# Fitting a nanobody to a halobacterial output domain

The surface this nanobody covers is a patch of short helices and loops on a halobacterial output domain-containing protein from Haloarculaceae. Acidic side chains are scattered across it, among prolines and other nonpolar residues.

The target sequence: MDPLVEQRVGRDRSLSTAVVELVASVSNTRIETLPPLYDAVDPDLLDGAFARSGTGLIAFPYNGHIVSVSGDRTVAVYEG

The starting nanobody, a VHH of 112 residues: EVQLVESGGGLVQAGGSLRLSCVASGITIRDHILAWYRQPPGNERDWVATILDDRTFYADSVKGRFTVSRDNAKNTLYLQMNSLEPEDTATYYCWDQLYDIWGQGTLVTVSS

Folding the sequences together gives this model.
């Protein structure tokens, strides 16, 4: 089972911003046409989820895709 | 508790300039995706500009004339509007894409 795209996100970028940008890219659309991220996941939860630990996984549907975010700051986008 | 508040709208002659501000409270906008929209009288709300990290994106109708920026220390989003045209007349709104929060708008009227 392979993602459409996968990216390790540097600590100088928010995970929330990376998710929106990656989903826009996979969807061949502009960021402003995507649903708000909050409809799919709390951006503060996502950005703060791994601050104390580098383990775990958050997965959620967003714009017809499945998105996963891993504790090592890897964002993956799968076909929905 | 979470608010975006626009200001800086007003009446300006064609060819003039105006700077709009959008002050956020209850959230920190540093790592957010923020946008300006405008609603001309009697029309639908149209996208104007987006800022994400240090990158900016513009609608074709404003490219080269408008500049979006943010000041993280003041928790404020800006729209610098130059070479204004009567077709720029609208209520301007700021929007936080992550949280789907809109300001209440500031009116810009460009007279010919």
């Amino acid at each position: 089972m392979d993602p459409l795209v996968e990216q390790r996100v540097g600590r100088d970028r928010s995970l929330s911003t990376a998710v929106v940008e990656l989903v826009a890219s996979v969807s061949n659309t502009r960021i402003e046409t995507l649903p708000p991220l909050y409809d799919a996941v709390d951006p503060d939860l996502l950005d703060g989820a791994f601050a104390r630990s580098g383990t775990g996984l958050i997965a959620f549907p967003y714009n017809g895709h499945i998105v996963s975010v891993s504790g090592d700051r890897t964002v993956a986008v799968y076909e929905g | 508790e979470v608010q975006l508040v626009e200001s800086g709208g007003g009446l300006v002659q064609a060819g003039g300039s105006l700077r709009l501000s959008c002050v956020a409270s209850g959230i920190t906008i540093r790592d957010h995706i923020l946008a300006w929209y405008r609603q001309p009288p009697g029309n639908e709300r149209d996208w104007v500009a987006t800022i994400l990290d240090d990158r900016t994106f513009y609608a074709d109708s404003v490219k080269g004339r408008f500049t979006v920026s943010r000041d993280n220390a003041k928790n404020t989003l800006y729209l610098q509007m130059n070479s204004l045209e009567p077709e720029d007349t609208a209520t301007y709104y700021c929007w936080d894409q992550l949280y789907d929060i809109w300001g209440q708008g500031t009116l810009v009227t460009v007279s010919s």

Every structure and outcome here is a computed prediction, and none comes from a bench measurement. Residues are numbered sequentially along each chain, with no antibody numbering scheme.

In the starting model, CDR1 and CDR2 lie over target R13, T17, V20 and E21, and the framework meets target E32. CDR3 runs along the target from P35 to D44, pairing its backbone with that of L37 and Y38. Each mutant is built on, and compared with, the best design so far, which I call the baseline.

## CDR3 along the proline-rich stretch

The first mutation is W95→K, at a CDR3 tryptophan that only grazes target E32 and P36. Honestly, the mutant looks like an improvement in the prediction, and it becomes the baseline.

The lysine finds no lasting partner, but contacts change elsewhere. The backbone hydrogen bond from binder D31 moves from target T17 to S14, and binder H32 gains a hydrogen bond to target D44. Binder Q97 trades packing against target V20 for E32, while binder Y37 lets go of the target E32 backbone. A positive charge may suit this acidic surface, though no direct contact explains the gain.

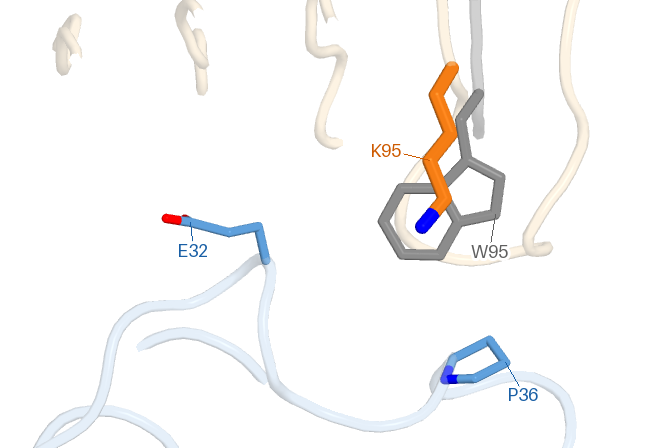
Binder W95→K beside target E32 and P36, with the old side chain in gray, the new one in orange and target residues in blue. Each close-up shows one of several predicted models, with close polar atoms joined by dashes; the text goes by what most predictions agree on, which may be fewer bonds.

Y99→Q replaces a tyrosine that rests against target Y38 and P43 and hydrogen-bonds to D42 and D44. With it in place, predicted binding is far weaker than for the baseline. The nanobody no longer settles into a reliable pose, so there are no new contacts to read. I suspect this particular baseline leans on the ring's packing.

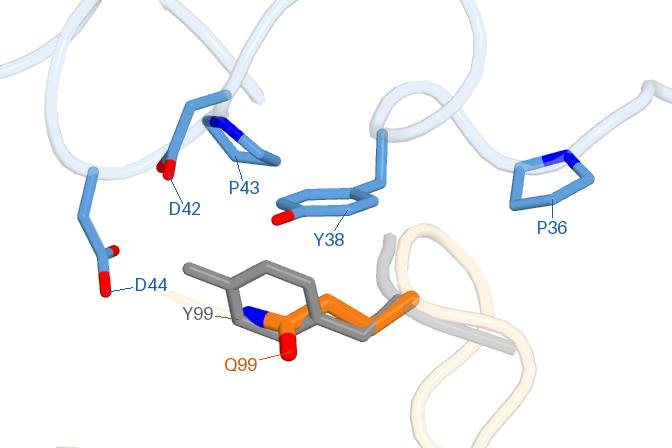
Y99→Q laid onto the baseline pose, near target Y38, D42, P43 and D44.

Next door, D100→Q changes an aspartate that lies against target P36. If the binder takes on this mutation, its engagement is expected to be severely impaired. Again the placement is uncertain. The aspartate's charge or short reach may matter, but touching a proline hardly explains so large a loss.

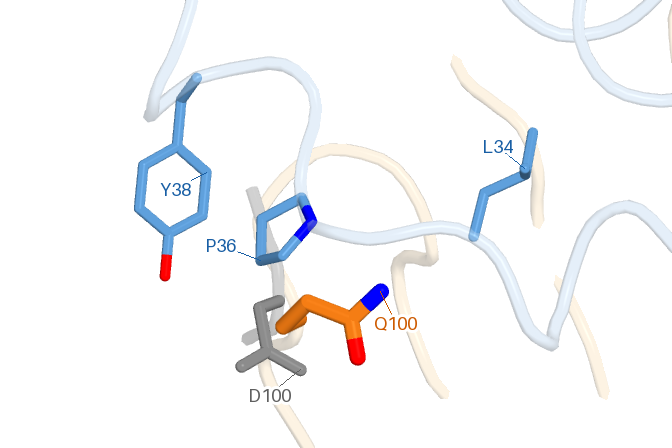
D100→Q with target L34, P36 and Y38.

## The charged edge and the loops around it

In CDR2, D53→S alters a residue that packs against target R13 and forms a salt bridge with it, while sitting near the like charge of target E21. The mutation is worth a look, because it sharply impairs modelled binding. No dependable pose emerges. The likely reading is that pairing with the arginine outweighs any repulsion from the glutamate.

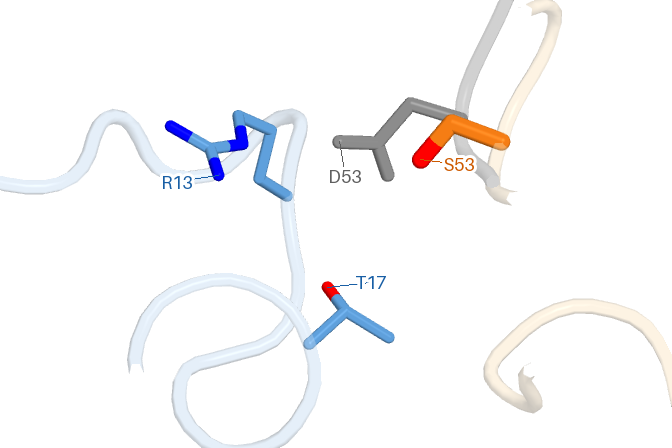
D53→S with target R13 and T17.

D53→Y + Y99→M + D100→F replaces the salt bridge partner of target R13, the ring on target Y38 and P43, and the aspartate on target P36. Relative to the baseline, the combination greatly weakens the predicted association. The complex is too uncertain to inspect. Losing polar interactions could be responsible, but I cannot divide the blame among the mutations.

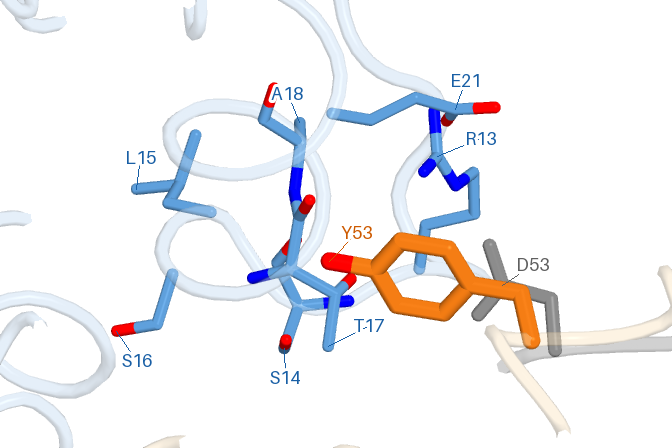
D53→Y laid onto the baseline pose, near target R13, T17 and E21.

R30→D + R55→K + L98→I reaches into all three CDRs. Binder R30 brushes target D12, binder R55 forms a salt bridge with target E21, and binder L98 packs against target L37 and P43 while pairing with the L37 and Y38 backbone. This mutant looks like a step backward in the model.

D30 has no stable contact, and K55 keeps the salt bridge. I98 holds the backbone pairing and target P43, but packs against target S16 instead of L37. Binder Q97 gains hydrogen bonds to the target backbone at I31 and L34 and leaves E32. The bonds from binder H32 to target D44 and binder Y99 to target D42 disappear. An acid near target D12 could be costly, as could the branched isoleucine, but neither is isolated here.

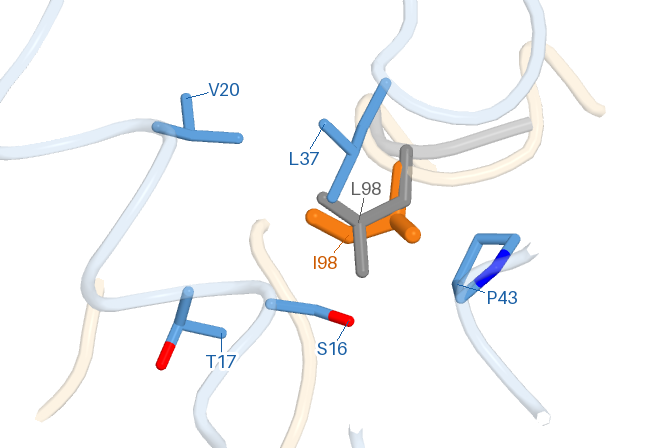
L98→I among target S16, V20, L37 and P43.

R30→G alone removes the arginine that skims target D12. With glycine in place, computed binding is weaker than for the baseline. Glycine makes no persistent contact, and the other contacts stay as they were. Perhaps the arginine offers a longer-range attraction to the acidic target, which both glycine and aspartate would forfeit.

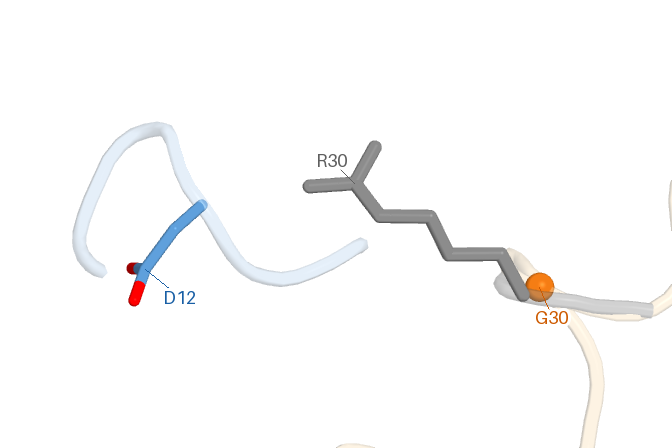
R30→G beside target D12.

## CDR2 against the target helices

L52→S shortens a side chain that lies against target T17 and E21. If the binder takes on this serine, its engagement is predicted to be enhanced, so S52 joins K95 in the baseline. The serine gives up the packing and hydrogen-bonds to target E21. A small hydroxyl is probably a better neighbour for that carboxylate than a greasy leucine.

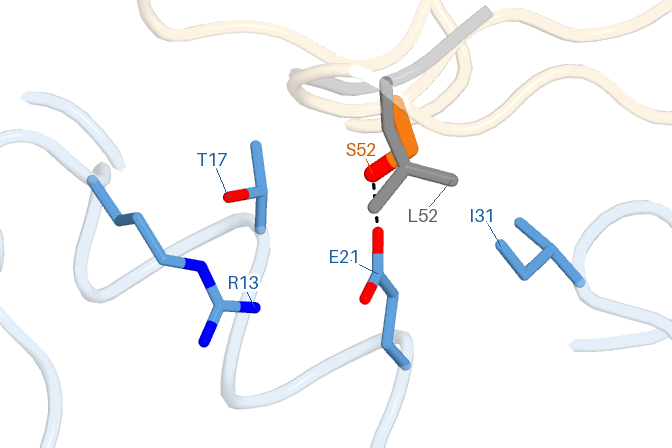
L52→S with target R13, T17, E21 and I31.

T50→L changes a threonine that has no regular partner on the target. It deserves a look, because it improves predicted binding, and it too is carried forward. The leucine reaches target I31 and E32. Binder Q97 comes off E32, and the backbone of binder D31 regains its bond to target T17. The longer nonpolar side chain seems to fill space that threonine leaves empty.

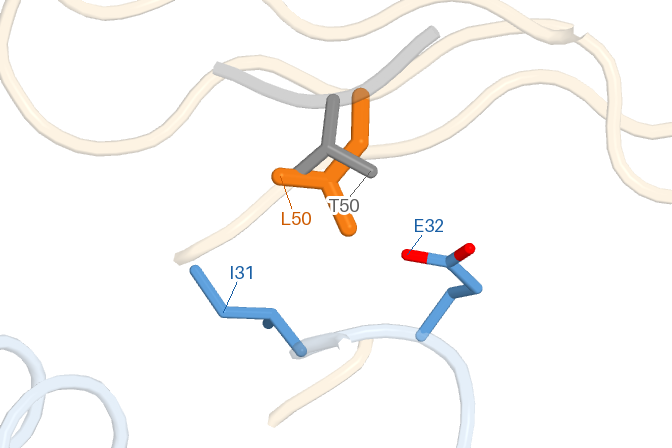
T50→L with target I31 and E32.

## Across the CDR3 and CDR2 contacts

D100→L puts a hydrophobic residue where the aspartate meets target P36. Relative to the baseline, it greatly weakens the modelled association. Yet leucine still sits on the proline, and binder Q97 even adds a hydrogen bond to the backbone of target L34, so the contacts do not explain the loss. Since glutamine also fares badly, the carboxylate may help maintain the shape of CDR3.

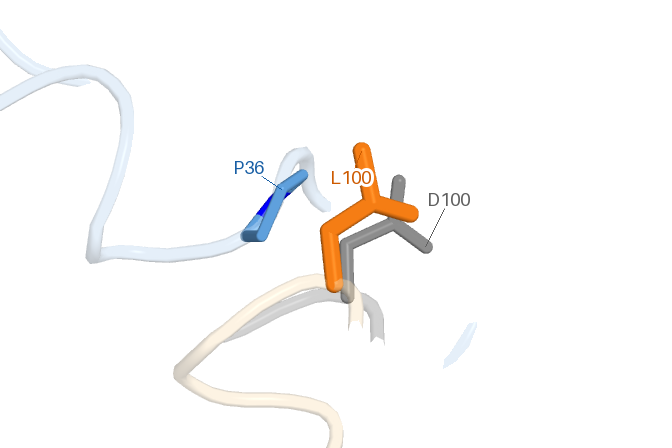
D100→L beside target P36.

Y99→W enlarges the ring that lies on target Y38 and P43 and hydrogen-bonds to D42 and D44. Frankly, this one looks like a step backward in predicted binding. Tryptophan packs against target Y38, P43 and D44, and binder L98 picks up target S16, but the hydrogen bonds to the aspartates are gone. Extra packing apparently does not make up for them.

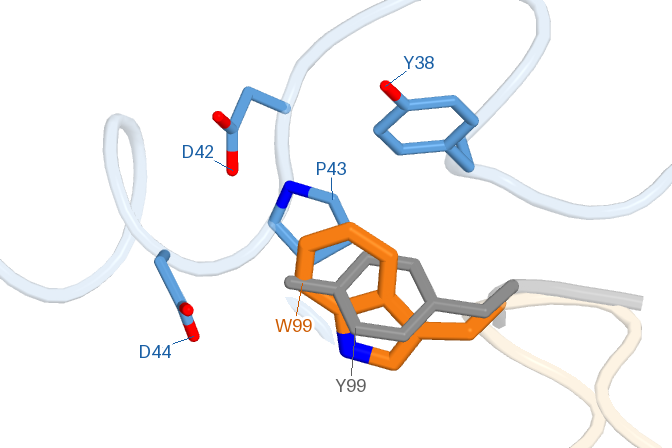
Y99→W with target Y38, D42, P43 and D44.

R55→I replaces the arginine paired with target E21. With isoleucine there, binding is predicted to be weaker than for the baseline. The new side chain makes no sustained contact with the target, so the missing salt bridge is the simplest explanation.

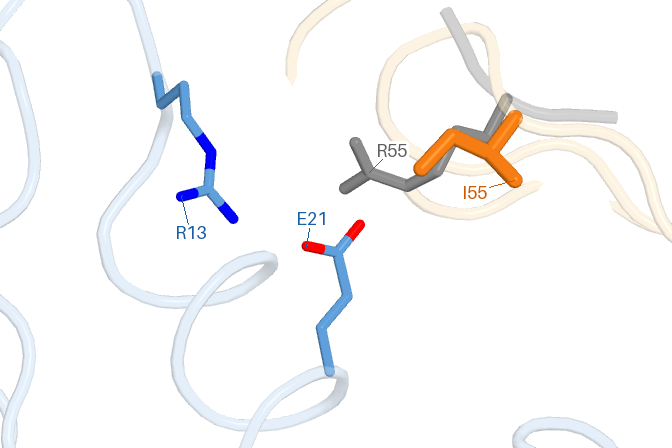
R55→I with target R13 and E21.

L50→T + L98→Y + D100→Q reverts the leucine on target I31 and E32, enlarges the one on target L37 and P43, and neutralizes the aspartate on target P36. If the binder takes on all three, its engagement is expected to suffer badly. The model cannot place it with any certainty. T50 and Q100 have each already compared poorly with the residues they replace, so this says little about tyrosine at 98.

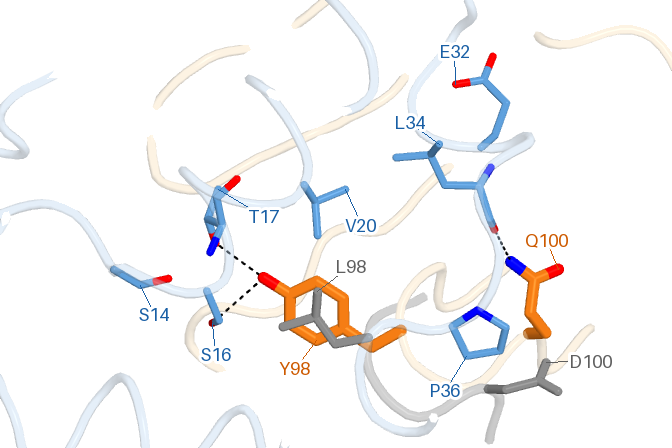
L98→Y + D100→Q with target S16, T17, V20, L34 and P36.

F57→L trims a CDR2 phenylalanine that leans on target I31. It is worth noting, because it impairs computed binding. Leucine loses that contact and only just reaches target E32, although binder D53 gains packing against target R13 and T17. The ring's reach and flat face probably cover the isoleucine better.

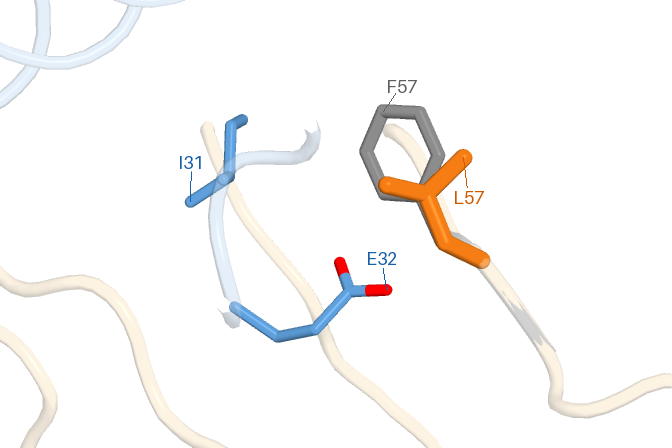
F57→L with target I31 and E32.

## The loops from target D12 to D44

D31→N + K95→W + Y99→Q changes CDR1 and CDR3 together. Binder D31 touches target S14 and uses its backbone to hydrogen-bond to S14 and T17. Binder K95 has no fixed partner, and binder Y99 still engages target Y38, D42, P43 and D44. Relative to the baseline, the trio strengthens the predicted association, and all three mutations are kept.

N31 leaves target S14, hydrogen-bonds to the D12 backbone, packs against R13 and retains the T17 bond. W95 now rests on target P36, while Q99 touches target P43 and hydrogen-bonds to D44. Binder Q97 gains packing against target V20 and P36 and a bond to the P35 backbone, though binder L98 loses its backbone bond to target L37.

This is striking, since Y99→Q alone is very damaging in an earlier baseline, and K95→W undoes the first gain. Removing a negative charge near target D12 may help, or the revised CDR2 may hold the binder well enough for CDR3 to settle differently. No single mutation can take the credit.

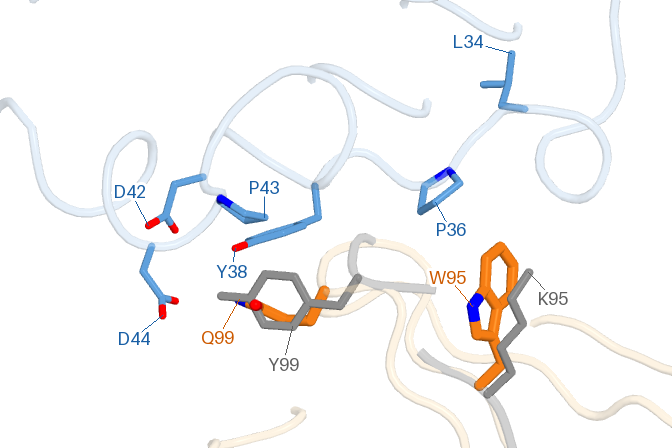
K95→W + Y99→Q with target P36, Y38, P43 and D44.

S52→K puts a long, positive side chain in place of the serine that hydrogen-bonds to target E21. Honestly, the mutant looks like a large step backward in the model. Lysine does form a salt bridge with target E21 and packs against E21 and I31, but it also approaches the positive charge of target R13. The pose shifts, binder N31 loses its bond to target T17, and binder W95 and Q97 lift off target P36. Bulk and repulsion probably cost more than the new ion pair returns.

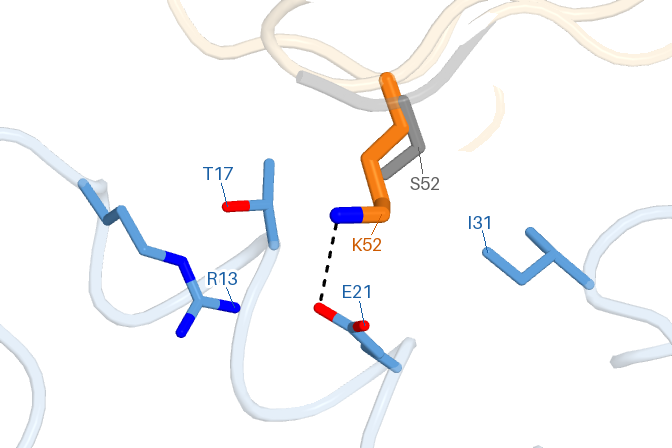
S52→K with target R13, T17, E21 and I31.

## The interface as a whole

The best design carries D31→N + T50→L + L52→S + Y99→Q, with tryptophan back at 95. It is predicted to bind far better than the starting nanobody, and its interface is modelled with confidence.

Its sequence: EVQLVESGGGLVQAGGSLRLSCVASGITIRNHILAWYRQPPGNERDWVALISDDRTFYADSVKGRFTVSRDNAKNTLYLQMNSLEPEDTATYYCWDQLQDIWGQGTLVTVSS

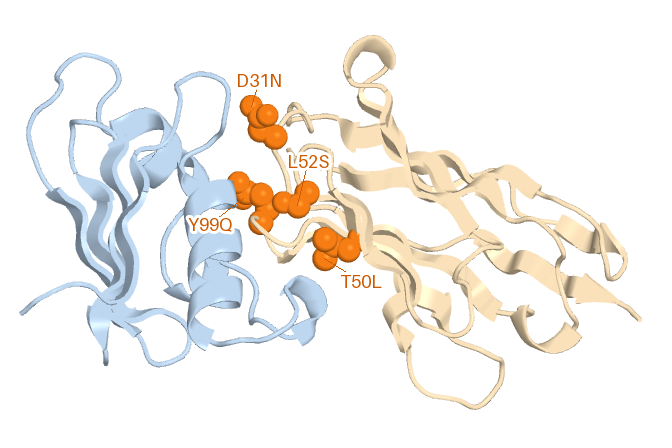
The final complex, with the target in pale blue, the binder in pale orange and side chains that differ from the start as orange spheres.

Around target R13 and E21, the predictions favor a precise polar arrangement on the binder: aspartate at 53, a positive residue at 55 and a small hydrogen-bonding side chain at 52. Over target I31 and E32 they favor nonpolar cover from binder L50 and F57, beside the unvaried I33 and W47. In CDR1, they favor keeping R30.

Along target P35 to D44, the favored CDR3 pairs its backbone with the target through Q97 and L98, keeps aspartate at 100, and hydrogen-bonds to target D44 from position 99. Glutamine serves there in the design that also has N31, L50, S52 and W95, so those residues are best carried together.

The changes to avoid, on these predictions, are removing the CDR2 salt bridges, putting a long side chain at binder position 52, shrinking F57, enlarging position 99 to tryptophan and neutralizing D100.